# Designing a nanobody against an MmcQ/YjbR family protein

The target is an MmcQ/YjbR family DNA-binding protein from Microbacteriaceae.

Target sequence: MAVLDDVRALGAELERSYHAYVRGRLKFRVGQMVYVAFSLDEAVMGFAFPKEERAALVAGNPRKFQMPSESELRFNWVHADLAVLKPSEARELVVDAWRMVVPAKLARAYDLAHPTGPH

Starting nanobody, numbered sequentially along the chain: QVQLQESGGGLVQAGGSLRLSCTTSGLLSSIRELSWFRQAPGEEREFVGAIDLIGGDLDYADSVKGRFTISRDNAKNTFYLQMNSLKTEDTAVYYCAALPFLVGIRGESPFYWGQGTQVTVSS

A model of the two together, with the target as the first chain:
Amino acid sequence: MAVLDDVRALGAELERSYHAYVRGRLKFRVGQMVYVAFSLDEAVMGFAFPKEERAALVAGNPRKFQMPSESELRFNWVHADLAVLKPSEARELVVDAWRMVVPAKLARAYDLAHPTGPH
Amino acid sequence: QVQLQESGGGLVQAGGSLRLSCTTSGLLSSIRELSWFRQAPGEEREFVGAIDLIGGDLDYADSVKGRFTISRDNAKNTFYLQMNSLKTEDTAVYYCAALPFLVGIRGESPFYWGQGTQVTVSS
């Protein structure tokens, strides 16, 4: 809940990014691409993440990160427990997810402007 | 995770050509974009050009368009900058860089950087 509030503005401020609600669930989109989605109870943040690397992420910190549902396994997607994330970690995950759904030129421009990360 | 090493720099006369190489190693599947930057003494690091590893799209700074060409040899894990029609203002340390998909989760700099290679263009 507190972590969600910290990233809510970021999901609207990143270039081409906007909020969407689907059945009461907050999502961050670029065009038609959902790159962050929150569970209805706001306990879980799903986010775009390379599927080739997510098992290692989960194994390295299984309290913070969990594999997505069976139906989500084919997608570049992973879950995080919002109660365990620090606000700065959540911001970094959101920017990484946004980076995956925008053109490389736009991601590069963002990173040149933020050489030490998003906050 | 990714290591970059530049080579091919040196002294060349204006109007000449050089080819820089960047050998890449490590987890290349984690990389979104490979790029070249340069930095002259007393100046900020300047974007030169890039290749998006997803679609192969190329991007160049206006100051080098038509003179510089980026290419790759995937069999050698090598990324090139062909520099033609060199000018004295092209004198700089040239860096190859890799922009990963995952930057912020580790709290590190956004780019992986090579060590740099000096290019000096004499009149």
């Amino acid at each position: 809940m507190a972590v969600l509030d910290d990233v809510r503005a970021l999901g609207a401020e990143l270039e081409r990014s906007y909020h969407a609600y689907v059945r009461g669930r907050l999502k961050f989109r670029v065009g038609q691409m959902v790159y962050v989605a929150f569970s209805l109870d706001e306990a879980v943040m799903g986010f775009a993440f390379p599927k080739e690397e997510r098992a290692a992420l989960v194994a390295g910190n299984p309290r913070k990160f969990q594999m997505p549902s069976e139906s989500e396994l084919r997608f570049n997607w992973v879950h995080a427990d919002l109660a365990v994330l620090k606000p700065s970690e959540a911001r970094e995950l959101v920017v990484d997810a946004w980076r995956m759904v925008v053109p490389a030129k736009l991601a590069r421009a963002y990173d040149l402007a933020h050489p030490t990360g998003p906050h | 995770q990714v290591q970059l090493q530049e080579s091919g720099g040196g002294l060349v006369q204006a109007g000449g050509s050089l080819r820089l190489s960047c050998t890449t190693s490590g987890l290349l599947s984690s990389i979104r974009e490979l790029s070249w930057f340069r930095q002259a003494p007393g100046e900020e690091r300047e974007f030169v050009g890039a290749i998006d590893l997803i679609g192969g799209d190329l991007d160049y700074a206006d100051s080098v368009k038509g003179r510089f060409t980026i290419s790759r040899d995937n069999a050698k894990n090598t990324f090139y900058l062909q520099m033609n029609s060199l000018k004295t203002e092209d004198t700089a340390v040239y860096y190859c860089a890799a922009l990963p998909f995952l930057v912020g989760i580790r709290g590190e700099s956004p780019f992986y950087w090579g060590q740099g290679t000096q290019v000096t263009v004499s009149s």

All structures and binding outcomes here are computer predictions, not measurements.

## CDR1 and the target's charged residues

What happens with tryptophan in place of Glu33, in the binder's CDR1? Predicted affinity decreases. Glutamate rests against the target's Ala104 and Arg108 and forms a salt bridge with that arginine. Tryptophan is bulkier and uncharged, so it cannot make that bridge, and the model finds no reliable way to dock this candidate.

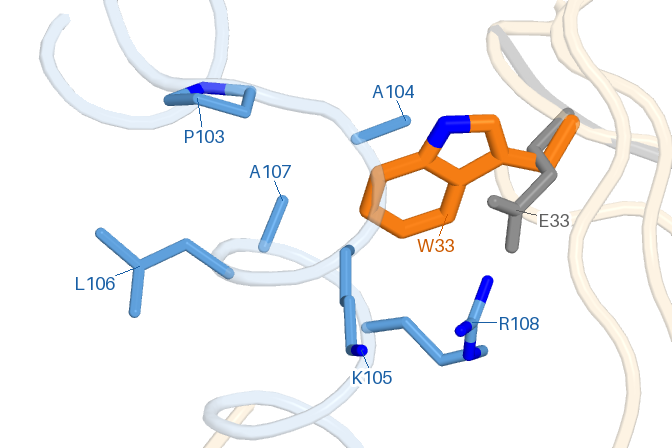
Tryptophan in place of Glu33, overlaid on the earlier pose near target residues Pro103 to Arg108, with the old side chain gray, the new one orange and the target blue. The close-ups each come from a single predicted structure, whose polar contacts are dashed; the text counts only contacts that most of the models share.

How does aspartate in place of Glu33 compare? It comes out behind in the prediction, with no dependable pose. Aspartate keeps the negative charge but is one carbon shorter, which suggests that pairing with the target's Arg108 takes reach as well as charge. Glu33 stays.

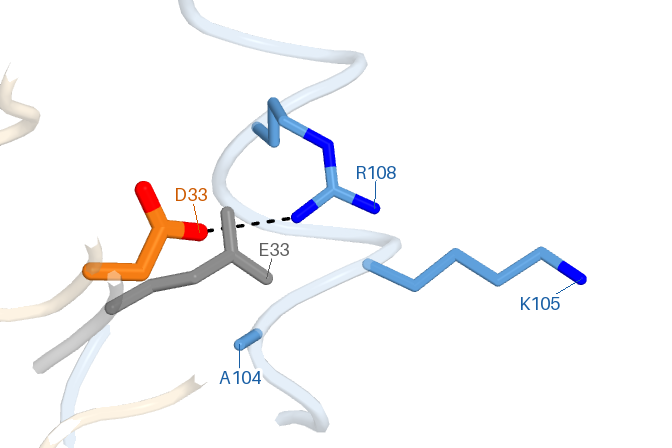
Aspartate in place of Glu33, with the target's Ala104, Lys105 and Arg108.

What about arginine in place of Ser30, also in CDR1? The change is predicted to be advantageous. Serine has no stable contact with the target, whereas the long, positive arginine reaches the target's Glu53 and forms a salt bridge. The binder's Ile105 also gains contact with the target's Phe65. This candidate becomes the best design so far.

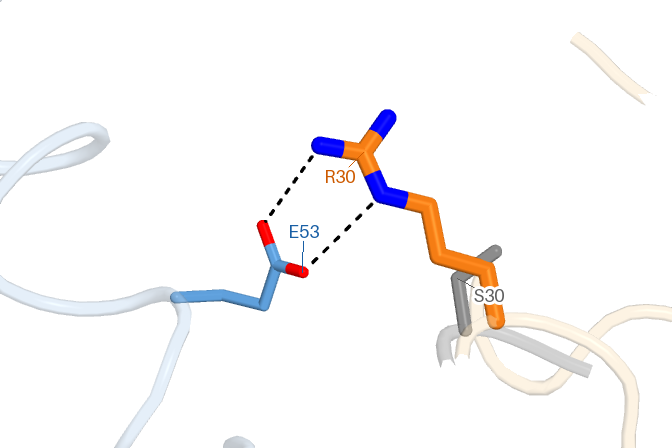
Arginine in place of Ser30, with the target's Glu53.

## CDR3 and the neighboring CDR1

What does serine in place of Leu102 do in CDR3? The modelled interaction gets much weaker. Leucine lies against the target's Phe49, Pro50 and Asp96, and without it no convincing complex emerges. A small, polar serine probably leaves the greasy surfaces of the two rings uncovered.

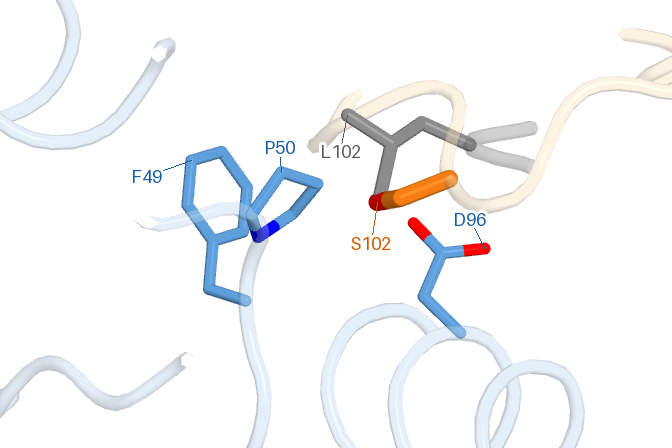
Serine in place of Leu102, with the target's Phe49, Pro50 and Asp96.

Back in CDR1, does asparagine in place of Arg30 matter? It is predicted to be tolerated, with little difference either way. The salt bridge to the target's Glu53 disappears, and the binder's Asp59 stops resting against the target's Lys105, while the binder's Trp113 meets the target's Leu112. The bridge therefore seems dispensable and may not fully explain arginine's earlier advantage. Arg30 is kept.

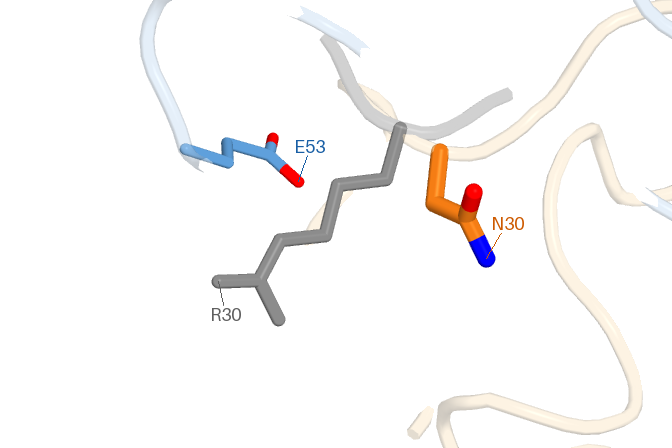
Asparagine in place of Arg30, with the target's Glu53.

How does CDR3 respond to asparagine in place of Val103? By the model, this candidate is far less likely to bind. Valine leans on the target's Arg99 while its backbone hydrogen-bonds to the target's Asp96. Asparagine could in principle make the same backbone bond, yet the pose becomes uncertain, so valine's nonpolar, branched side chain may help seat the loop.

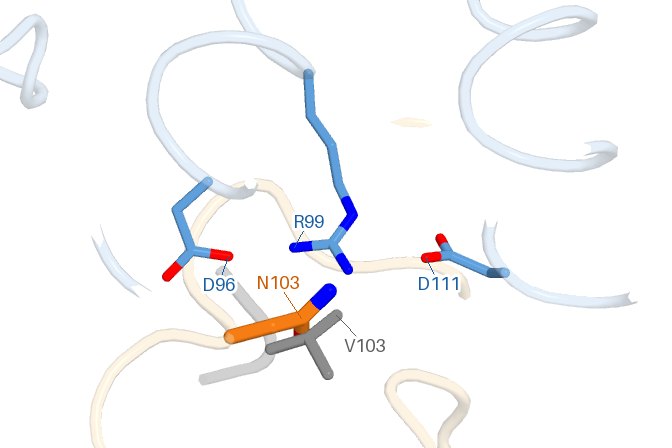
Asparagine in place of Val103, with the target's Asp96, Arg99 and Asp111.

And tyrosine in place of Phe111, later in the same loop? Predicted affinity decreases sharply. The phenylalanine ring fits against the target's Arg108, Asp111 and Leu112. Tyrosine adds only a hydroxyl, but the model can no longer place the binder reliably. There may be no room for that group, or no partner to bond with it once it is buried.

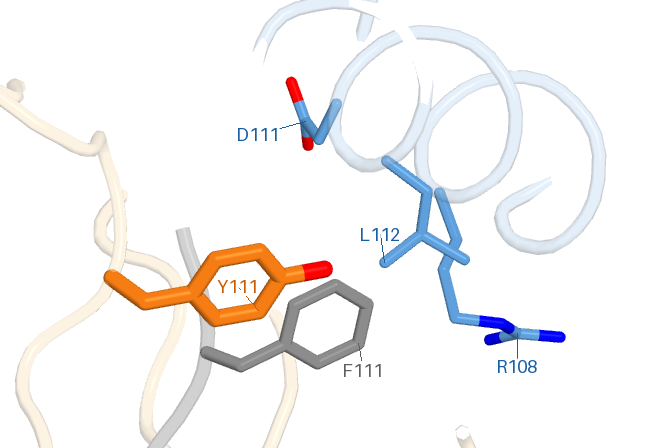
Tyrosine in place of Phe111, with the target's Arg108, Asp111 and Leu112.

## The loops around the target's Ala104 and Glu53

What follows from leucine in place of Arg32, in CDR1, together with arginine in place of Ile54, in CDR2? The modelled interaction gets much stronger, and both changes enter the best design so far.

Arg32 had hydrogen-bonded to the backbone of the target's Arg99 and Val102 and touched its Ala104, and leucine keeps only the alanine contact. Ile54 had no steady partner, but the new arginine bonds to the backbone of the target's Met100 and Val102. Arginine suits exposed carbonyl oxygens, and may approach them better from CDR2. The binder's Asp52 also gains a bond to the backbone of the target's Ala104, and its Phe101 meets the target's Met100, though its Asp59 loses packing against the target's Lys105. Neither change can be credited alone.

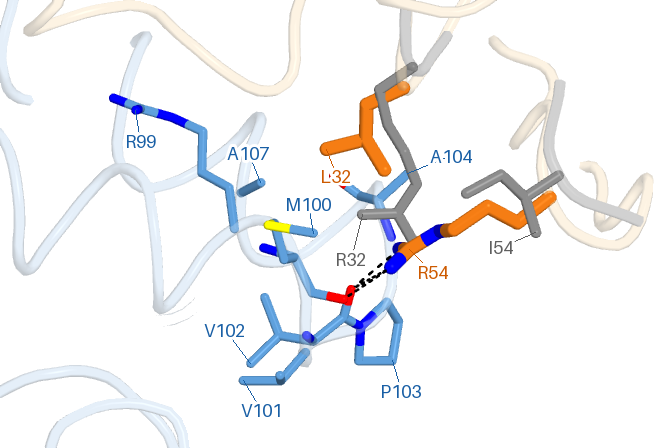
Leucine in place of Arg32 and arginine in place of Ile54, with the target's Arg99 to Ala104 and Ala107.

Where does leucine in place of Asp59, in CDR2, leave the design? It falls far behind in the prediction. Aspartate forms salt bridges with the target's Lys105 and Arg108. Leucine is similar in size but offers no charge to this positive patch, a likely reason why no trustworthy pose is found.

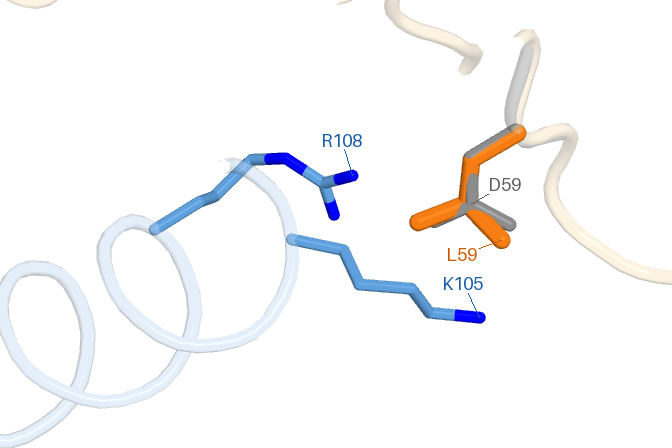
Leucine in place of Asp59, overlaid on the earlier pose beside the target's Lys105 and Arg108.

What is the effect of tyrosine in place of Arg106, in CDR3? Predicted affinity increases. Arginine makes no lasting contact here, while tyrosine hydrogen-bonds to the target's Glu53, perhaps because its rigid ring holds the hydroxyl in position. The binder's Phe101 adds contacts with the target's Pro50 and Arg99, and its Pro110 with the target's Thr116, although its Leu102 leaves the target's Asp96. Tyr106 joins the best design so far.

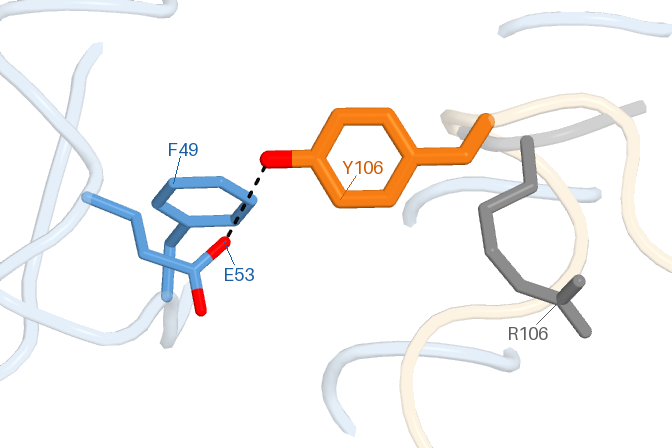
Tyrosine in place of Arg106, with the target's Phe49 and Glu53.

How does the design fare with tyrosine in place of Leu32 and phenylalanine in place of Val103? The pair is predicted to be highly damaging. Tyr32 keeps the contact with the target's Ala104, adds Ala107, and hydrogen-bonds to the target's Asp111 and the backbone of its Ala107 and Arg108. Phe103 touches the target's Arg99 and Gly117 but loses the backbone bond to its Asp96.

Elsewhere, the binder's Asp59 regains packing on the target's Lys105, but its Leu99 parts from the target's Ala107 and Asp111, and its Ile105 from the target's Leu57. The larger rings may displace CDR3, though either could be responsible. New hydrogen bonds do not guarantee a better overall fit.

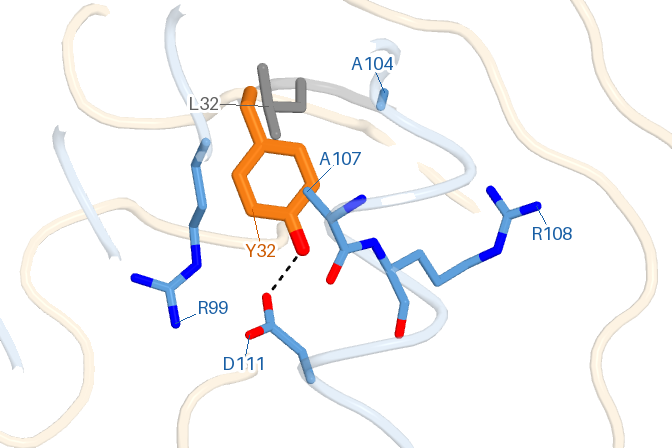
Tyrosine in place of Leu32, with the target's Arg99, Ala104, Ala107, Arg108 and Asp111.

What of isoleucine in place of Arg30, combined with leucine in place of Arg54? This candidate is much less likely to bind, by the model, and has no settled pose. Nonpolar side chains can replace neither Arg30's salt bridge to the target's Glu53 nor Arg54's bonds to the backbone of its Met100 and Val102. Since asparagine was tolerated at position 30, losing Arg54 is the likelier cause, but the pairing leaves this unproven.

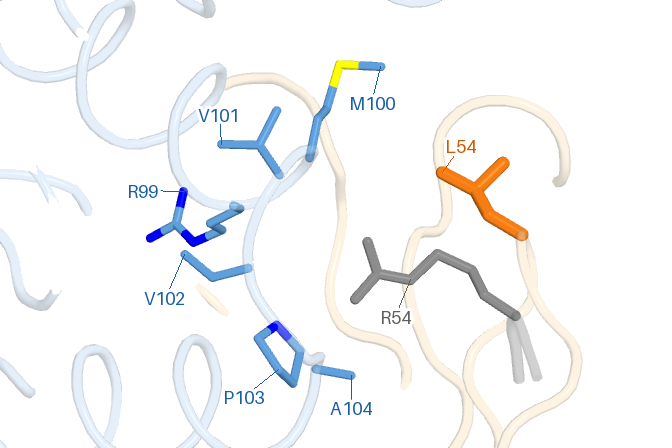
Leucine in place of Arg54, with target residues Arg99 to Ala104.

## CDR2 and CDR3 along the target's helices

What comes of leucine in place of Asp52, in CDR2, plus asparagine in place of Ser109, in CDR3? The modelled interaction weakens greatly, and the docking becomes unreliable. Asp52 sits against the target's Ala104 and hydrogen-bonds to its backbone, which leucine's side chain cannot do. Ser109 only grazes the target's Thr116 and Pro118. Suspicion falls on position 52, though this candidate cannot separate the two.

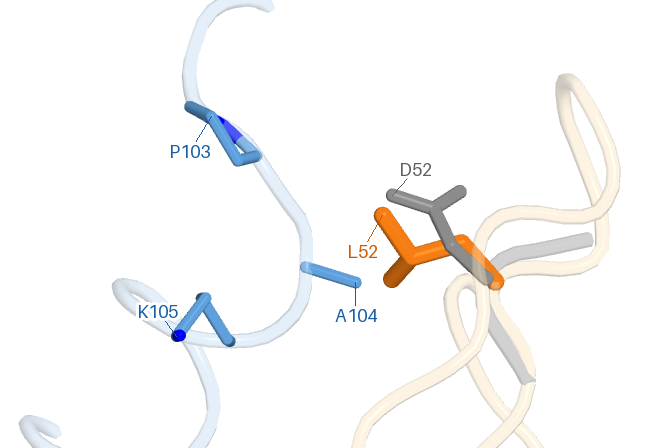
Leucine in place of Asp52, overlaid on the earlier pose near the target's Pro103, Ala104 and Lys105.

Does threonine in place of Tyr106 make a difference? It comes out behind in the prediction. Threonine also carries a hydroxyl but appears too short to reach the target's Glu53, and that hydrogen bond is lost. The binder's Pro110 leaves the target's Thr116 and its Leu102 returns to the target's Asp96, reversing two shifts that came with tyrosine.

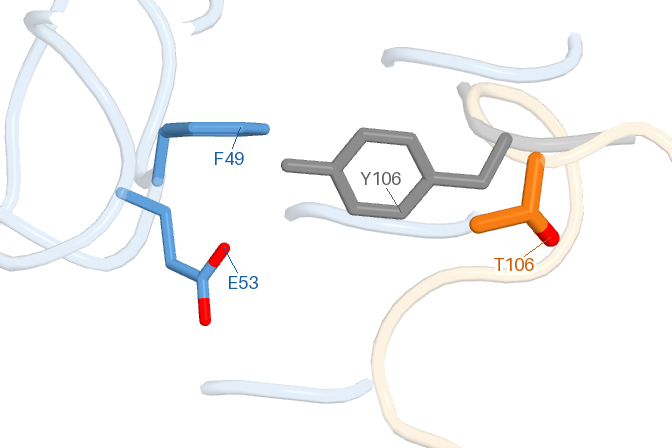
Threonine in place of Tyr106, with the target's Phe49 and Glu53.

How about arginine in place of Pro100, in CDR3? Predicted affinity decreases. Either residue merely brushes the target's Arg99, but contacts shift along the loop. The binder's Leu102 gains a backbone bond to the target's Asp96 while its Ile105 loses one. Its Val103 also comes away from the target's Arg99, and its Pro110 from the target's Thr116. Proline's rigid ring probably helps hold CDR3 in shape.

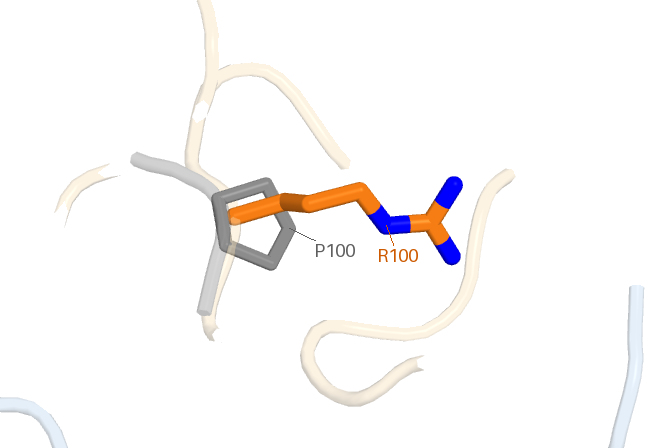
Arginine in place of Pro100, with no target residue close enough to be drawn.

What does phenylalanine in place of Asp52 do as a single change? It is predicted to be severely damaging, and no credible pose remains. The ring cannot reproduce aspartate's hydrogen bond to the backbone of the target's Ala104 and may crowd that residue. With the earlier leucine candidate, this suggests that the position favors a small hydrogen-bond acceptor.

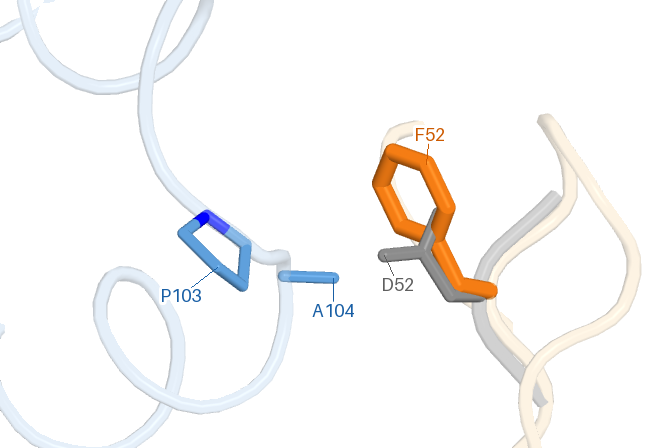
Phenylalanine in place of Asp52, overlaid on the earlier pose beside the target's Pro103 and Ala104.

In CDR3, what happens with leucine in place of Phe101? Predicted affinity is essentially unchanged. Leucine gives up contact with the target's Pro50 but still lies against its Arg99 and Met100. A medium-sized hydrophobic side chain seems sufficient here. With no clear gain, Phe101 stays.

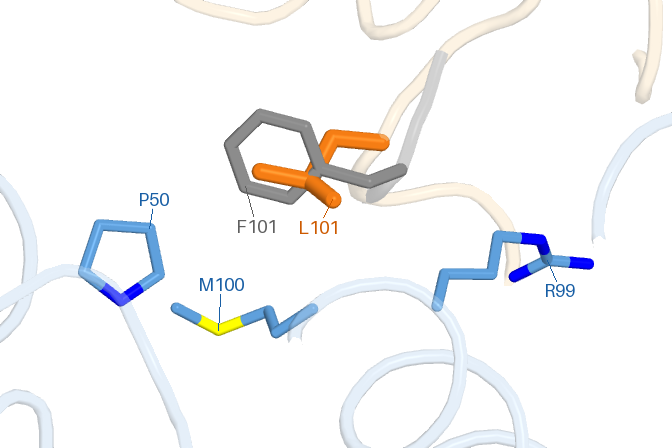
Leucine in place of Phe101, with the target's Pro50, Arg99 and Met100.

And what of tryptophan in place of Ala50, in CDR2? The model rates this candidate far less likely to bind and cannot dock it with confidence. Alanine only just reaches the target's Arg108, which is already engaged by the binder's Glu33, Phe47 and Asp59. A large ring probably crowds this arrangement, so a light contact need not mean spare room.

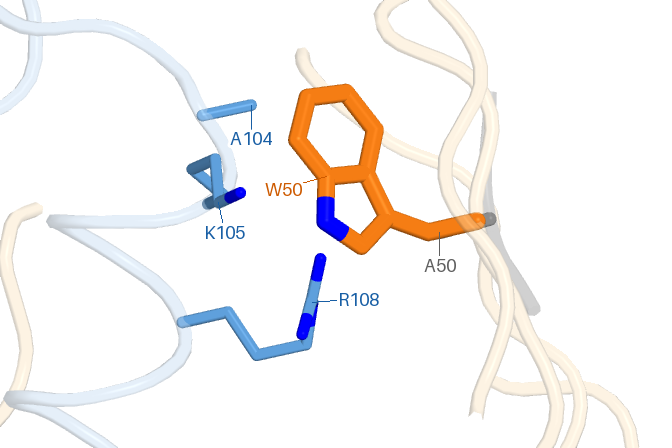
Tryptophan in place of Ala50, overlaid on the earlier pose near the target's Ala104, Lys105 and Arg108.

## What this target wants from a binder

The best design overall carries arginine in place of Ser30, leucine in place of Arg32, arginine in place of Ile54 and tyrosine in place of Arg106. It comes out far ahead of the starting nanobody in the prediction, with a confidently modelled interface.

Its sequence: QVQLQESGGGLVQAGGSLRLSCTTSGLLSRILELSWFRQAPGEEREFVGAIDLRGGDLDYADSVKGRFTISRDNAKNTFYLQMNSLKTEDTAVYYCAALPFLVGIYGESPFYWGQGTQVTVSS

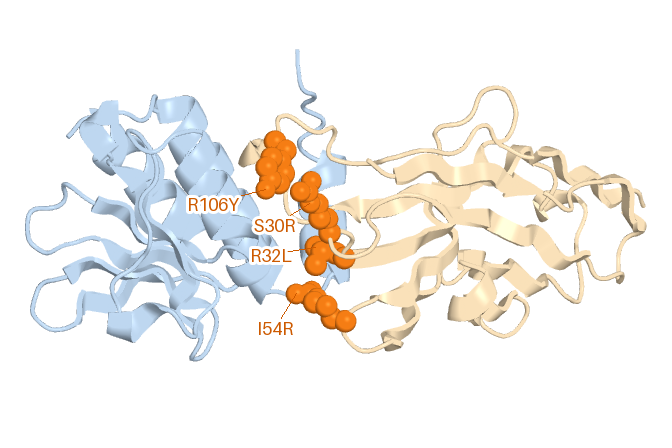
The whole final complex, with the target pale blue, the binder pale orange and side chains that differ from the start as orange spheres.

The predictions favor acidic binder residues facing the target's Arg108: glutamate at position 33, where length appears to matter, and aspartate at 59. Along the target's backbone from Met100 to Ala104, they favor Asp52 as a hydrogen-bond acceptor and Arg54 as a donor, the latter supported only by paired changes and introduced with Leu32. At the target's Glu53 they favor the binder's Tyr106, while position 30 accepts arginine or asparagine.

In CDR3, they favor well-fitted nonpolar side chains: Leu102 against the target's Phe49 and Pro50, Val103 against its Arg99, Phe111 against its Asp111 and Leu112, and phenylalanine or leucine at 101 against its Met100. The backbone of binder residues 103 to 105 bonds to the target's Asp96, an arrangement Pro100 seems to support. The binder's Phe37, Phe47, Leu99 and Ile105 add further packing, though none was varied.

The predictions argue against bulk at binder positions 33, 50 and 52, against removing the charge at 59, and against adding polar groups at 102, 103 or 111. They also disfavor enlarging positions 32 and 103 together, even when that creates new contacts.